Engineer: A lone tryptophan marks this site on maltose O-acetyltransferase from Enterobacterales.

The target sequence is MYINAGCVFLDHAQISIGNDTLIGPNVTLTTASHEVSPALRGSGVTQAPISIGHNVWLGAGVVVLPGVKIGNNSVIAANSVVRSDVPENALYAGTPAVFKRDI

The starting nanobody is QVQLQESGGGLVQAGGSLRLSCAASGSDFRFILIGWYRQAPGKEREQVAGIINGRTTRYADSVKGRFTISRDNDTVYLQMNSLKPEDTAVYYCAAIVMDADGSEDPEDYWGQGTQVTVSS

Co-folded model of the target and the binder:
């Protein structure tokens, strides 16, 4: 596993990262978010773990949101926002990140 | 840009061996995938073997145990042992690349192909 400079890991819940995974610079992994409802926003945070597989490549500036699972060998293009699970052997990109192709 | 040059194809008897080479040259790119595909007449092109993100090797079921992919810097090899007539095809070196910082969309590159013919 290799993590470049400037990354932020907000590990209010578990963050797991597999072997040989490369994390580009300025990547954010966040397991926490505030409630959307104004009535609840100040009272706590929602939390869900992040799971990143083996041999994954997160491009520079990628943001991974709470609860996301990224499968083995997958690639997330730079500056993407990952808000849903990514299957193994896939390239995802965009804001929000969507399937681009199988690898 | 990336250029891929295959070599090592030819005619071989069943049971024999060949070693294909793919020399990669070009700009500073990172290979998401580099490997070998083949296309027999009248069939779809299929992946034979690949190296994913520089680490994981993957093989088609039809070649597992007989073919070995390896990489030495800018050259990727396919060692093909125990060849069968069914392995007859044009073999292509192919790569999916992304620039070193991952900021651009990936691009596909293909070699020109090298013929492998396995006679019975």

Analyst: That is target W57. Every structure and binding outcome here comes from computation rather than measurement.

Engineer: Binder I32 in CDR1 rests on target W57, V75 and I103. I52 in CDR2 touches target N73, and its backbone hydrogen-bonds to N55. What do I32R and I52G do?

Analyst: They are predicted to diminish binding, and no reliable pose emerges. Charge may suit that hydrophobic patch poorly, or glycine may loosen CDR2.

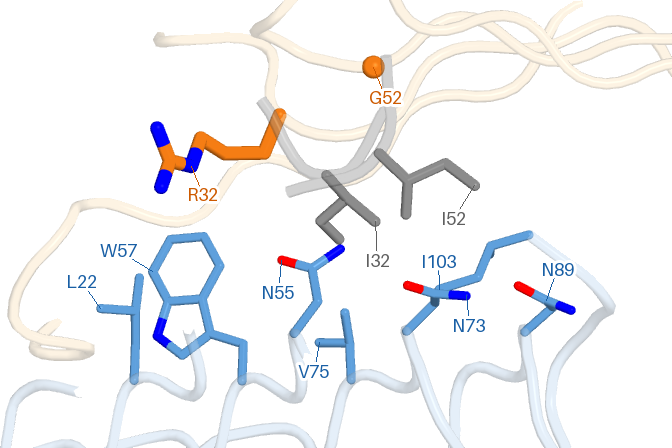
I32R and I52G near target N55, W57 and N73, with old side chains gray, new ones orange and target residues blue. Throughout, dashed lines are the polar contacts of just the one model drawn; only those that persist from model to model count as bonds in the text.

Engineer: Binder N53 hydrogen-bonds to the backbone of target N55, and D108 in CDR3 forms a salt bridge with target R101. What about N53Y with D108E?

Analyst: Predicted affinity falls. The pose is uncertain, so contacts cannot explain why.

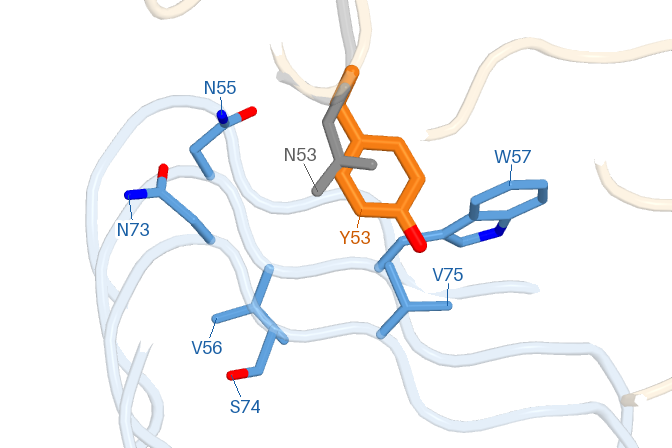
N53Y overlaid on the earlier pose, near target N55 and W57.

Engineer: And N53L with D101V, where the binder's aspartate grazes target A60 and A78?

Analyst: That pair is less likely to bind, by the model. Without a dependable structure, neither edit can be singled out.

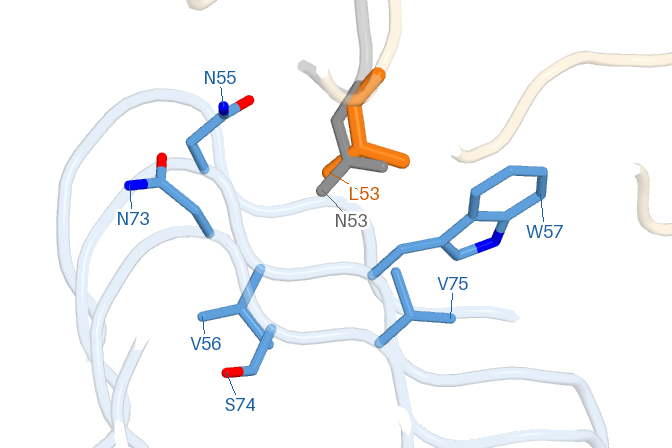
N53L beside target N55, W57 and V75.

Engineer: Binder R30 leans on target W57, and P106 on target L91. How do R30T and P106L fare?

Analyst: Predicted affinity falls, with no settled pose. Threonine may not reach the tryptophan, or CDR3 may need proline's rigidity.

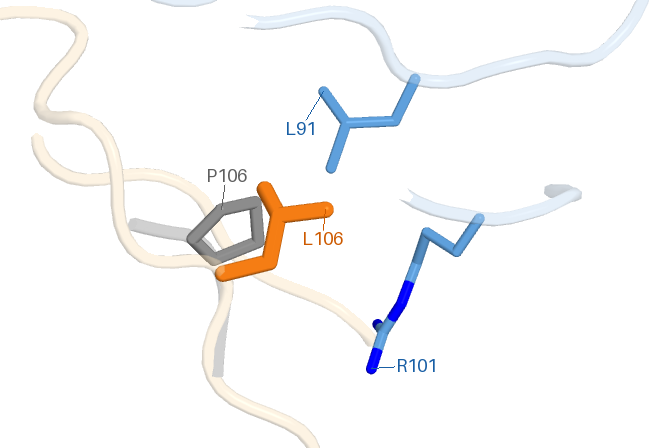
P106L overlaid on the earlier pose, near target L91 and R101.

Engineer: Binder L33 brushes target I103, and G102 in CDR3 shares a backbone hydrogen bond with target A78. What of L33A with G102V?

Analyst: They are predicted to diminish binding relative to the start, still the best design so far. No trustworthy contacts show why.

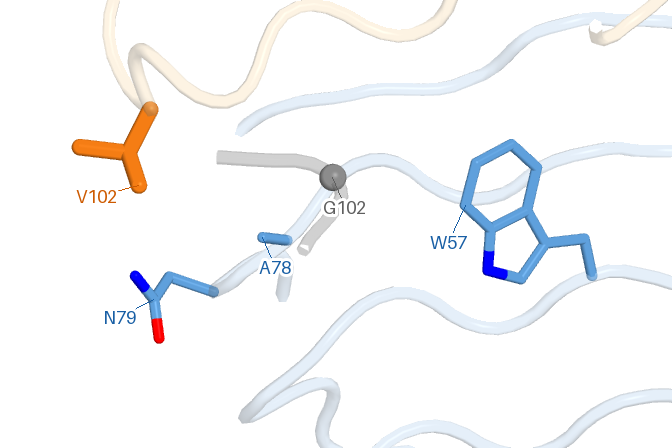
G102V overlaid on the earlier pose, near target W57 and A78.

Engineer: Binder R58 hydrogen-bonds to the backbone of target I103. Suppose R58K comes with G102L?

Analyst: Predicted affinity rises sharply, and both edits carry forward. K58 and L102 keep the old hydrogen bonds, while leucine adds packing against target W57, G59 and V75, probably filling space that glycine leaves empty. Binder N53 also gains contact with W57, R55 forms a salt bridge with target D20, and M98 shifts from target W57 to L91.

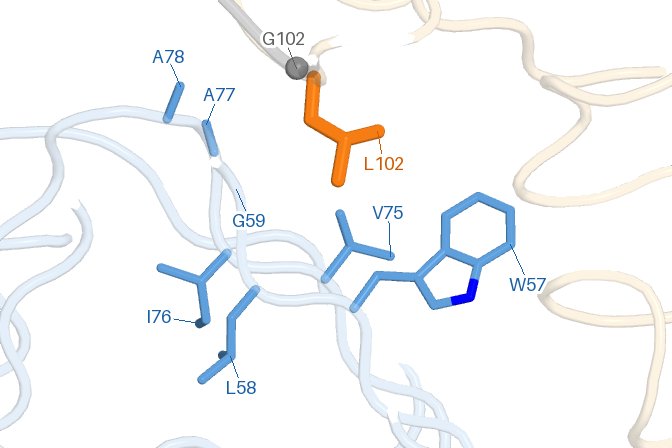
G102L beside target W57, G59, V75 and A78.

Engineer: Binder I52 and N53 now both contact target N55 and N73, and touch I103 and W57 respectively. What follows from I52H and N53M?

Analyst: The variant is far less likely to bind than the best design so far, by the model. It has no clear pose, perhaps because CDR2's close fit is disturbed.

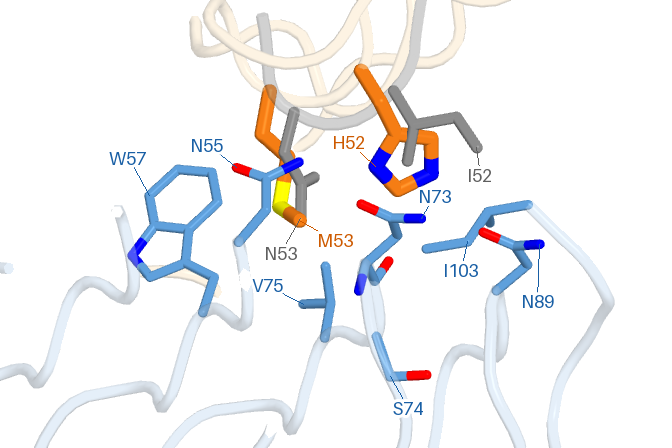
I52H and N53M near target N55, W57 and N73.

Engineer: What about N53F with L102Y, replacing two neighbors of target W57?

Analyst: Predicted affinity falls steeply. Placement is uncertain, but aromatic rings may be too bulky at either position.

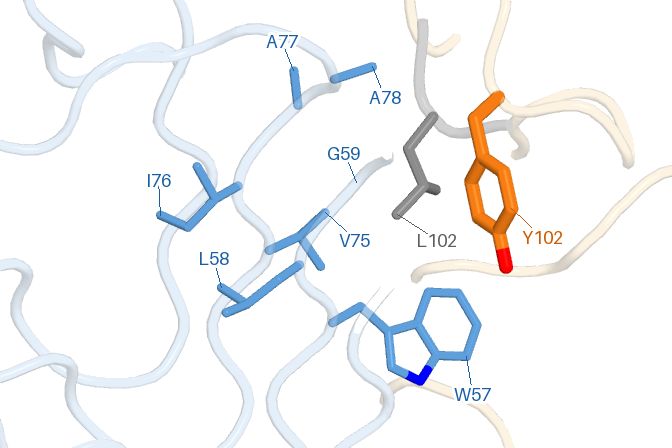
L102Y overlaid on the earlier pose, near target W57, G59 and V75.

Engineer: And P106I with D108E, at the contacts with target L91 and R101?

Analyst: They are predicted to diminish binding greatly, leaving no reliable pose. Hydrophobicity and charge are preserved, so loop shape or side-chain length may matter.

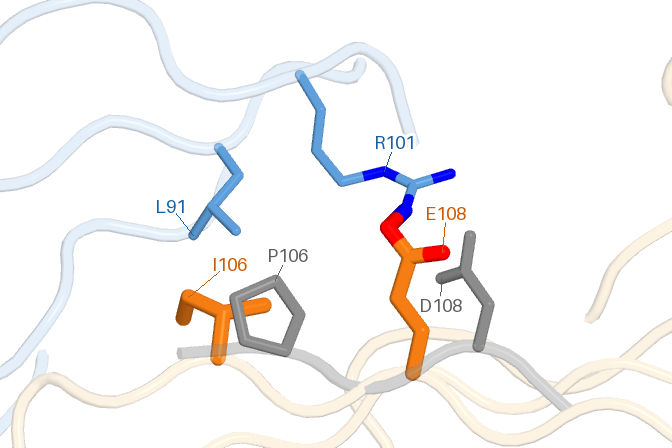
P106I and D108E near target L91 and R101.

Engineer: Binder I96 lies against target R101, while binder D101 skims target G59, A60 and A78. How do I96L and D101Y do?

Analyst: Predicted affinity falls. L96 still meets R101 and tyrosine only grazes A78, but binder I32 loses target W57 and V75. The cost may come from that indirect shift.

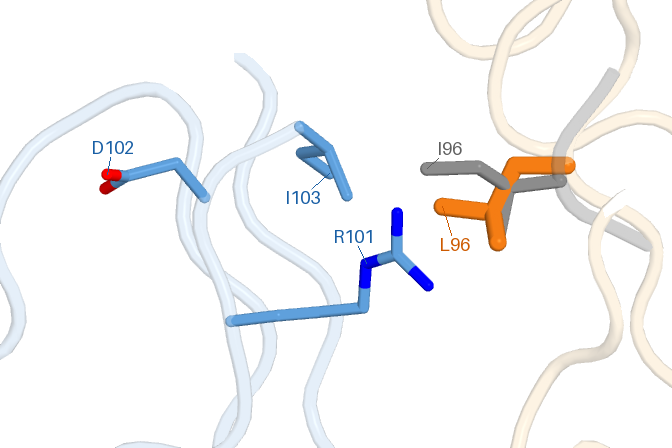
I96L beside target R101, D102 and I103.

Engineer: Binder L33 now rests on target I103, and D108 still pairs with target R101. What about L33H with D108Q?

Analyst: Binding is much less likely, by the model, and the pose is unresolved. Glutamine lacks the charge for a salt bridge, and histidine may be too polar for I103.

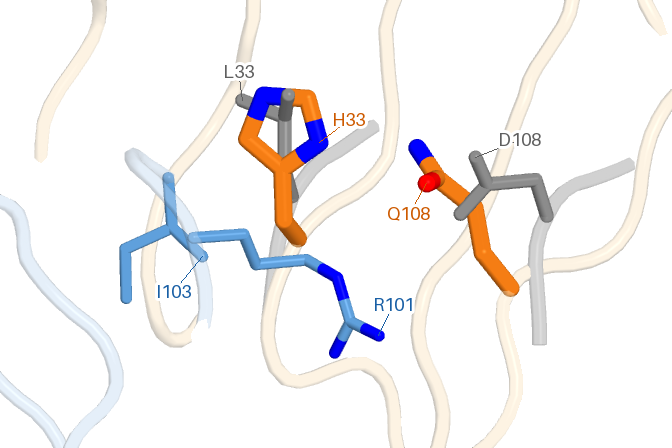
L33H and D108Q near target R101 and I103.

Engineer: Binder I32 touches target W57, V75 and I103, whereas binder T57 has no steady partner. What do I32L and T57K bring?

Analyst: They are predicted to boost binding, giving a new best design so far. L32 keeps W57 and I103 but loses V75, and K57 finds no lasting contact, so the contacts leave the gain unexplained.

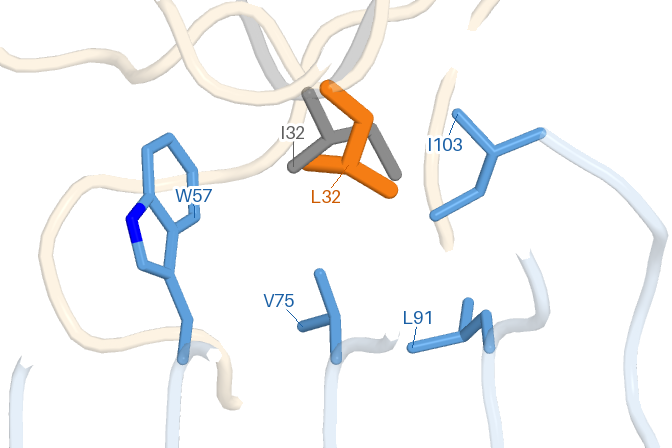
I32L beside target W57, V75 and I103.

Engineer: Binder T56 hydrogen-bonds to target N55 and N73 and leans on the latter, while L102 covers target W57, G59 and V75. What about T56S with L102K?

Analyst: Predicted affinity falls a long way. Serine keeps the hydrogen bonds without the packing, and lysine makes no steady contact, plausibly because burying its charge is costly. Binder A100 takes over target W57 and A78, while binder L32 and N53 lose contacts.

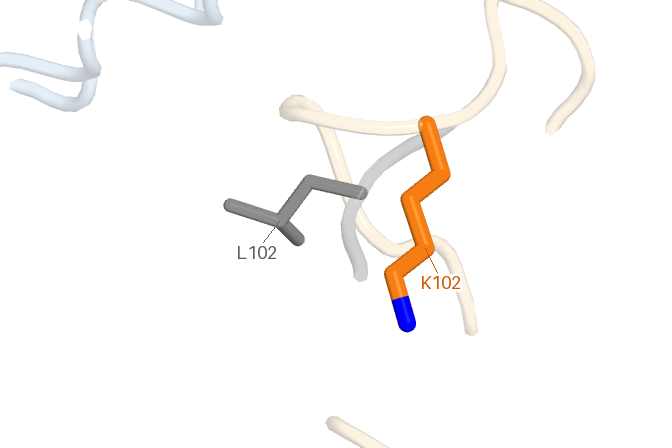
L102K, with the old binder overlaid on the new pose.

Engineer: And L32Q with L102V, changing both leucines against target W57?

Analyst: They are predicted to diminish binding severely, with no dependable pose. Glutamine may be too polar, or valine too short to cover the patch.

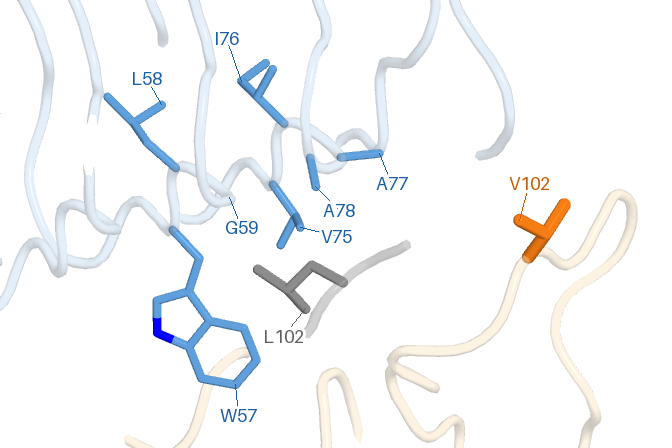
L102V overlaid on the earlier pose, near target W57 and V75.

Engineer: Binder N53 touches target W57 and hydrogen-bonds to the backbones of N55 and N73, as K58 does to target I103. What happens with N53L and K58R?

Analyst: Predicted affinity rises, and both edits are kept. R58 retains its bond, while L53 trades hydrogen bonds for packing against target N55, W57, N73 and V75, probably extending the hydrophobic contact. The earlier loss with N53L may therefore reflect D101V or the different surrounding sequence.

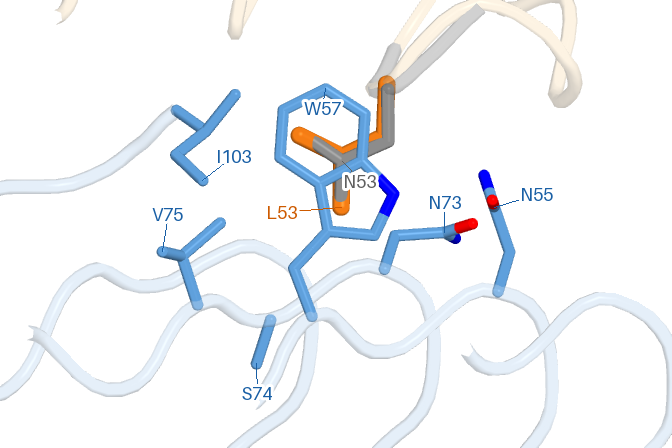
N53L among target N55, W57, N73 and V75.

Engineer: What if L53F replaces that leucine, and P106A the proline on target L91?

Analyst: The result is far less likely to bind, by the model. No pose is convincing, but the ring could crowd the site, or alanine could slacken CDR3.

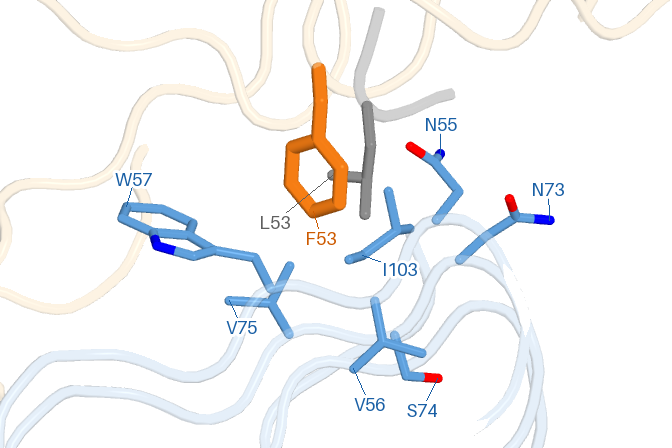
L53F beside target N55, W57 and V75.

Engineer: Binder I52 contacts target N55 and N73, and binder R55 lies along target D20 and N55. How about I52Q and R55L?

Analyst: Predicted affinity falls sharply, and placement is unclear. Losing isoleucine's packing or the positive charge near D20 could be responsible.

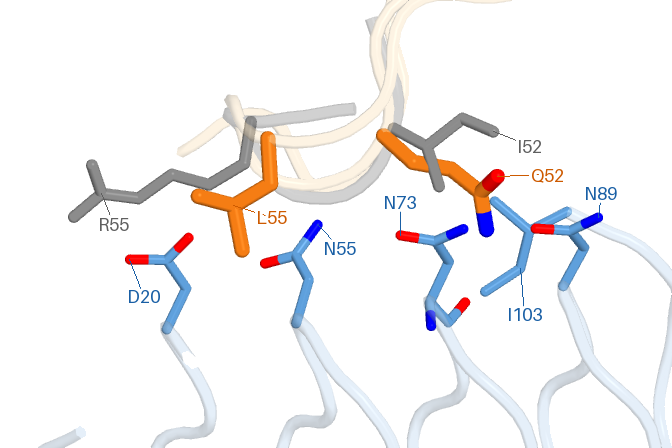
I52Q and R55L overlaid on the earlier pose, near target D20, N55 and N73.

Engineer: And L53T with D108S, at the contacts with target W57 and R101?

Analyst: They are predicted to diminish binding greatly. There is no reliable pose, though threonine likely covers less hydrophobic surface, and serine cannot form a salt bridge.

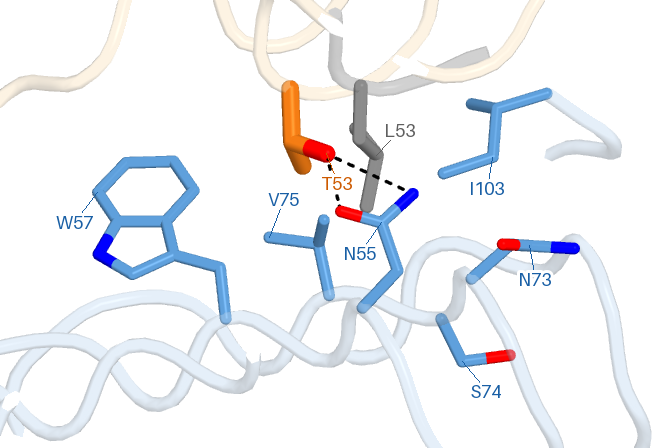
L53T beside target N55, W57 and V75.

Engineer: Which design is best overall?

Analyst: The one carrying I32L, N53L, T57K and G102L, with R58 restored. Its predicted affinity is far above the start's, and its interface is modelled with confidence.

Its sequence is QVQLQESGGGLVQAGGSLRLSCAASGSDFRFLLIGWYRQAPGKEREQVAGIILGRTKRYADSVKGRFTISRDNDTVYLQMNSLKPEDTAVYYCAAIVMDADLSEDPEDYWGQGTQVTVSS

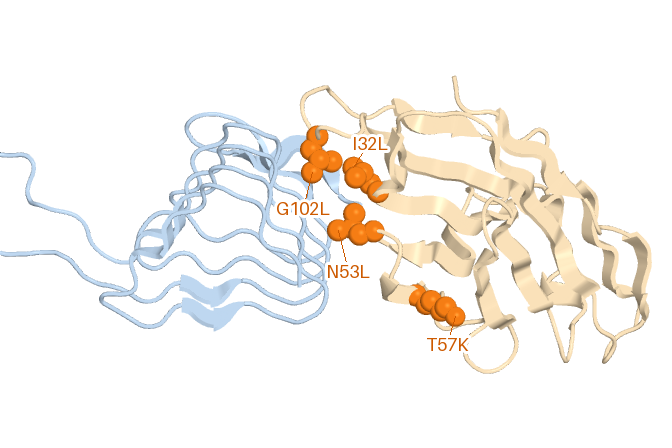
The final complex, with the target pale blue, the binder pale orange and side chains that differ from the start as orange spheres.

Engineer: What does this target want from a binder?

Analyst: The edits come in pairs, so individual preferences are inferred. The predictions favor leucines at binder positions 32, 53 and 102, gathered around target W57 and reaching V75 or I103, with a backbone hydrogen bond from L102 to target A78. Around that core, they favor keeping binder I52 and T56 against target N55 and N73, R55 near target D20, and P106 on target L91. They also favor binder D108 opposite target R101, and arginine or lysine at 58 for the backbone of target I103. They discourage charged or polar side chains at binder positions 32 and 102, aromatic rings at 53 and 102, and shorter branched substitutes such as T53 or V102.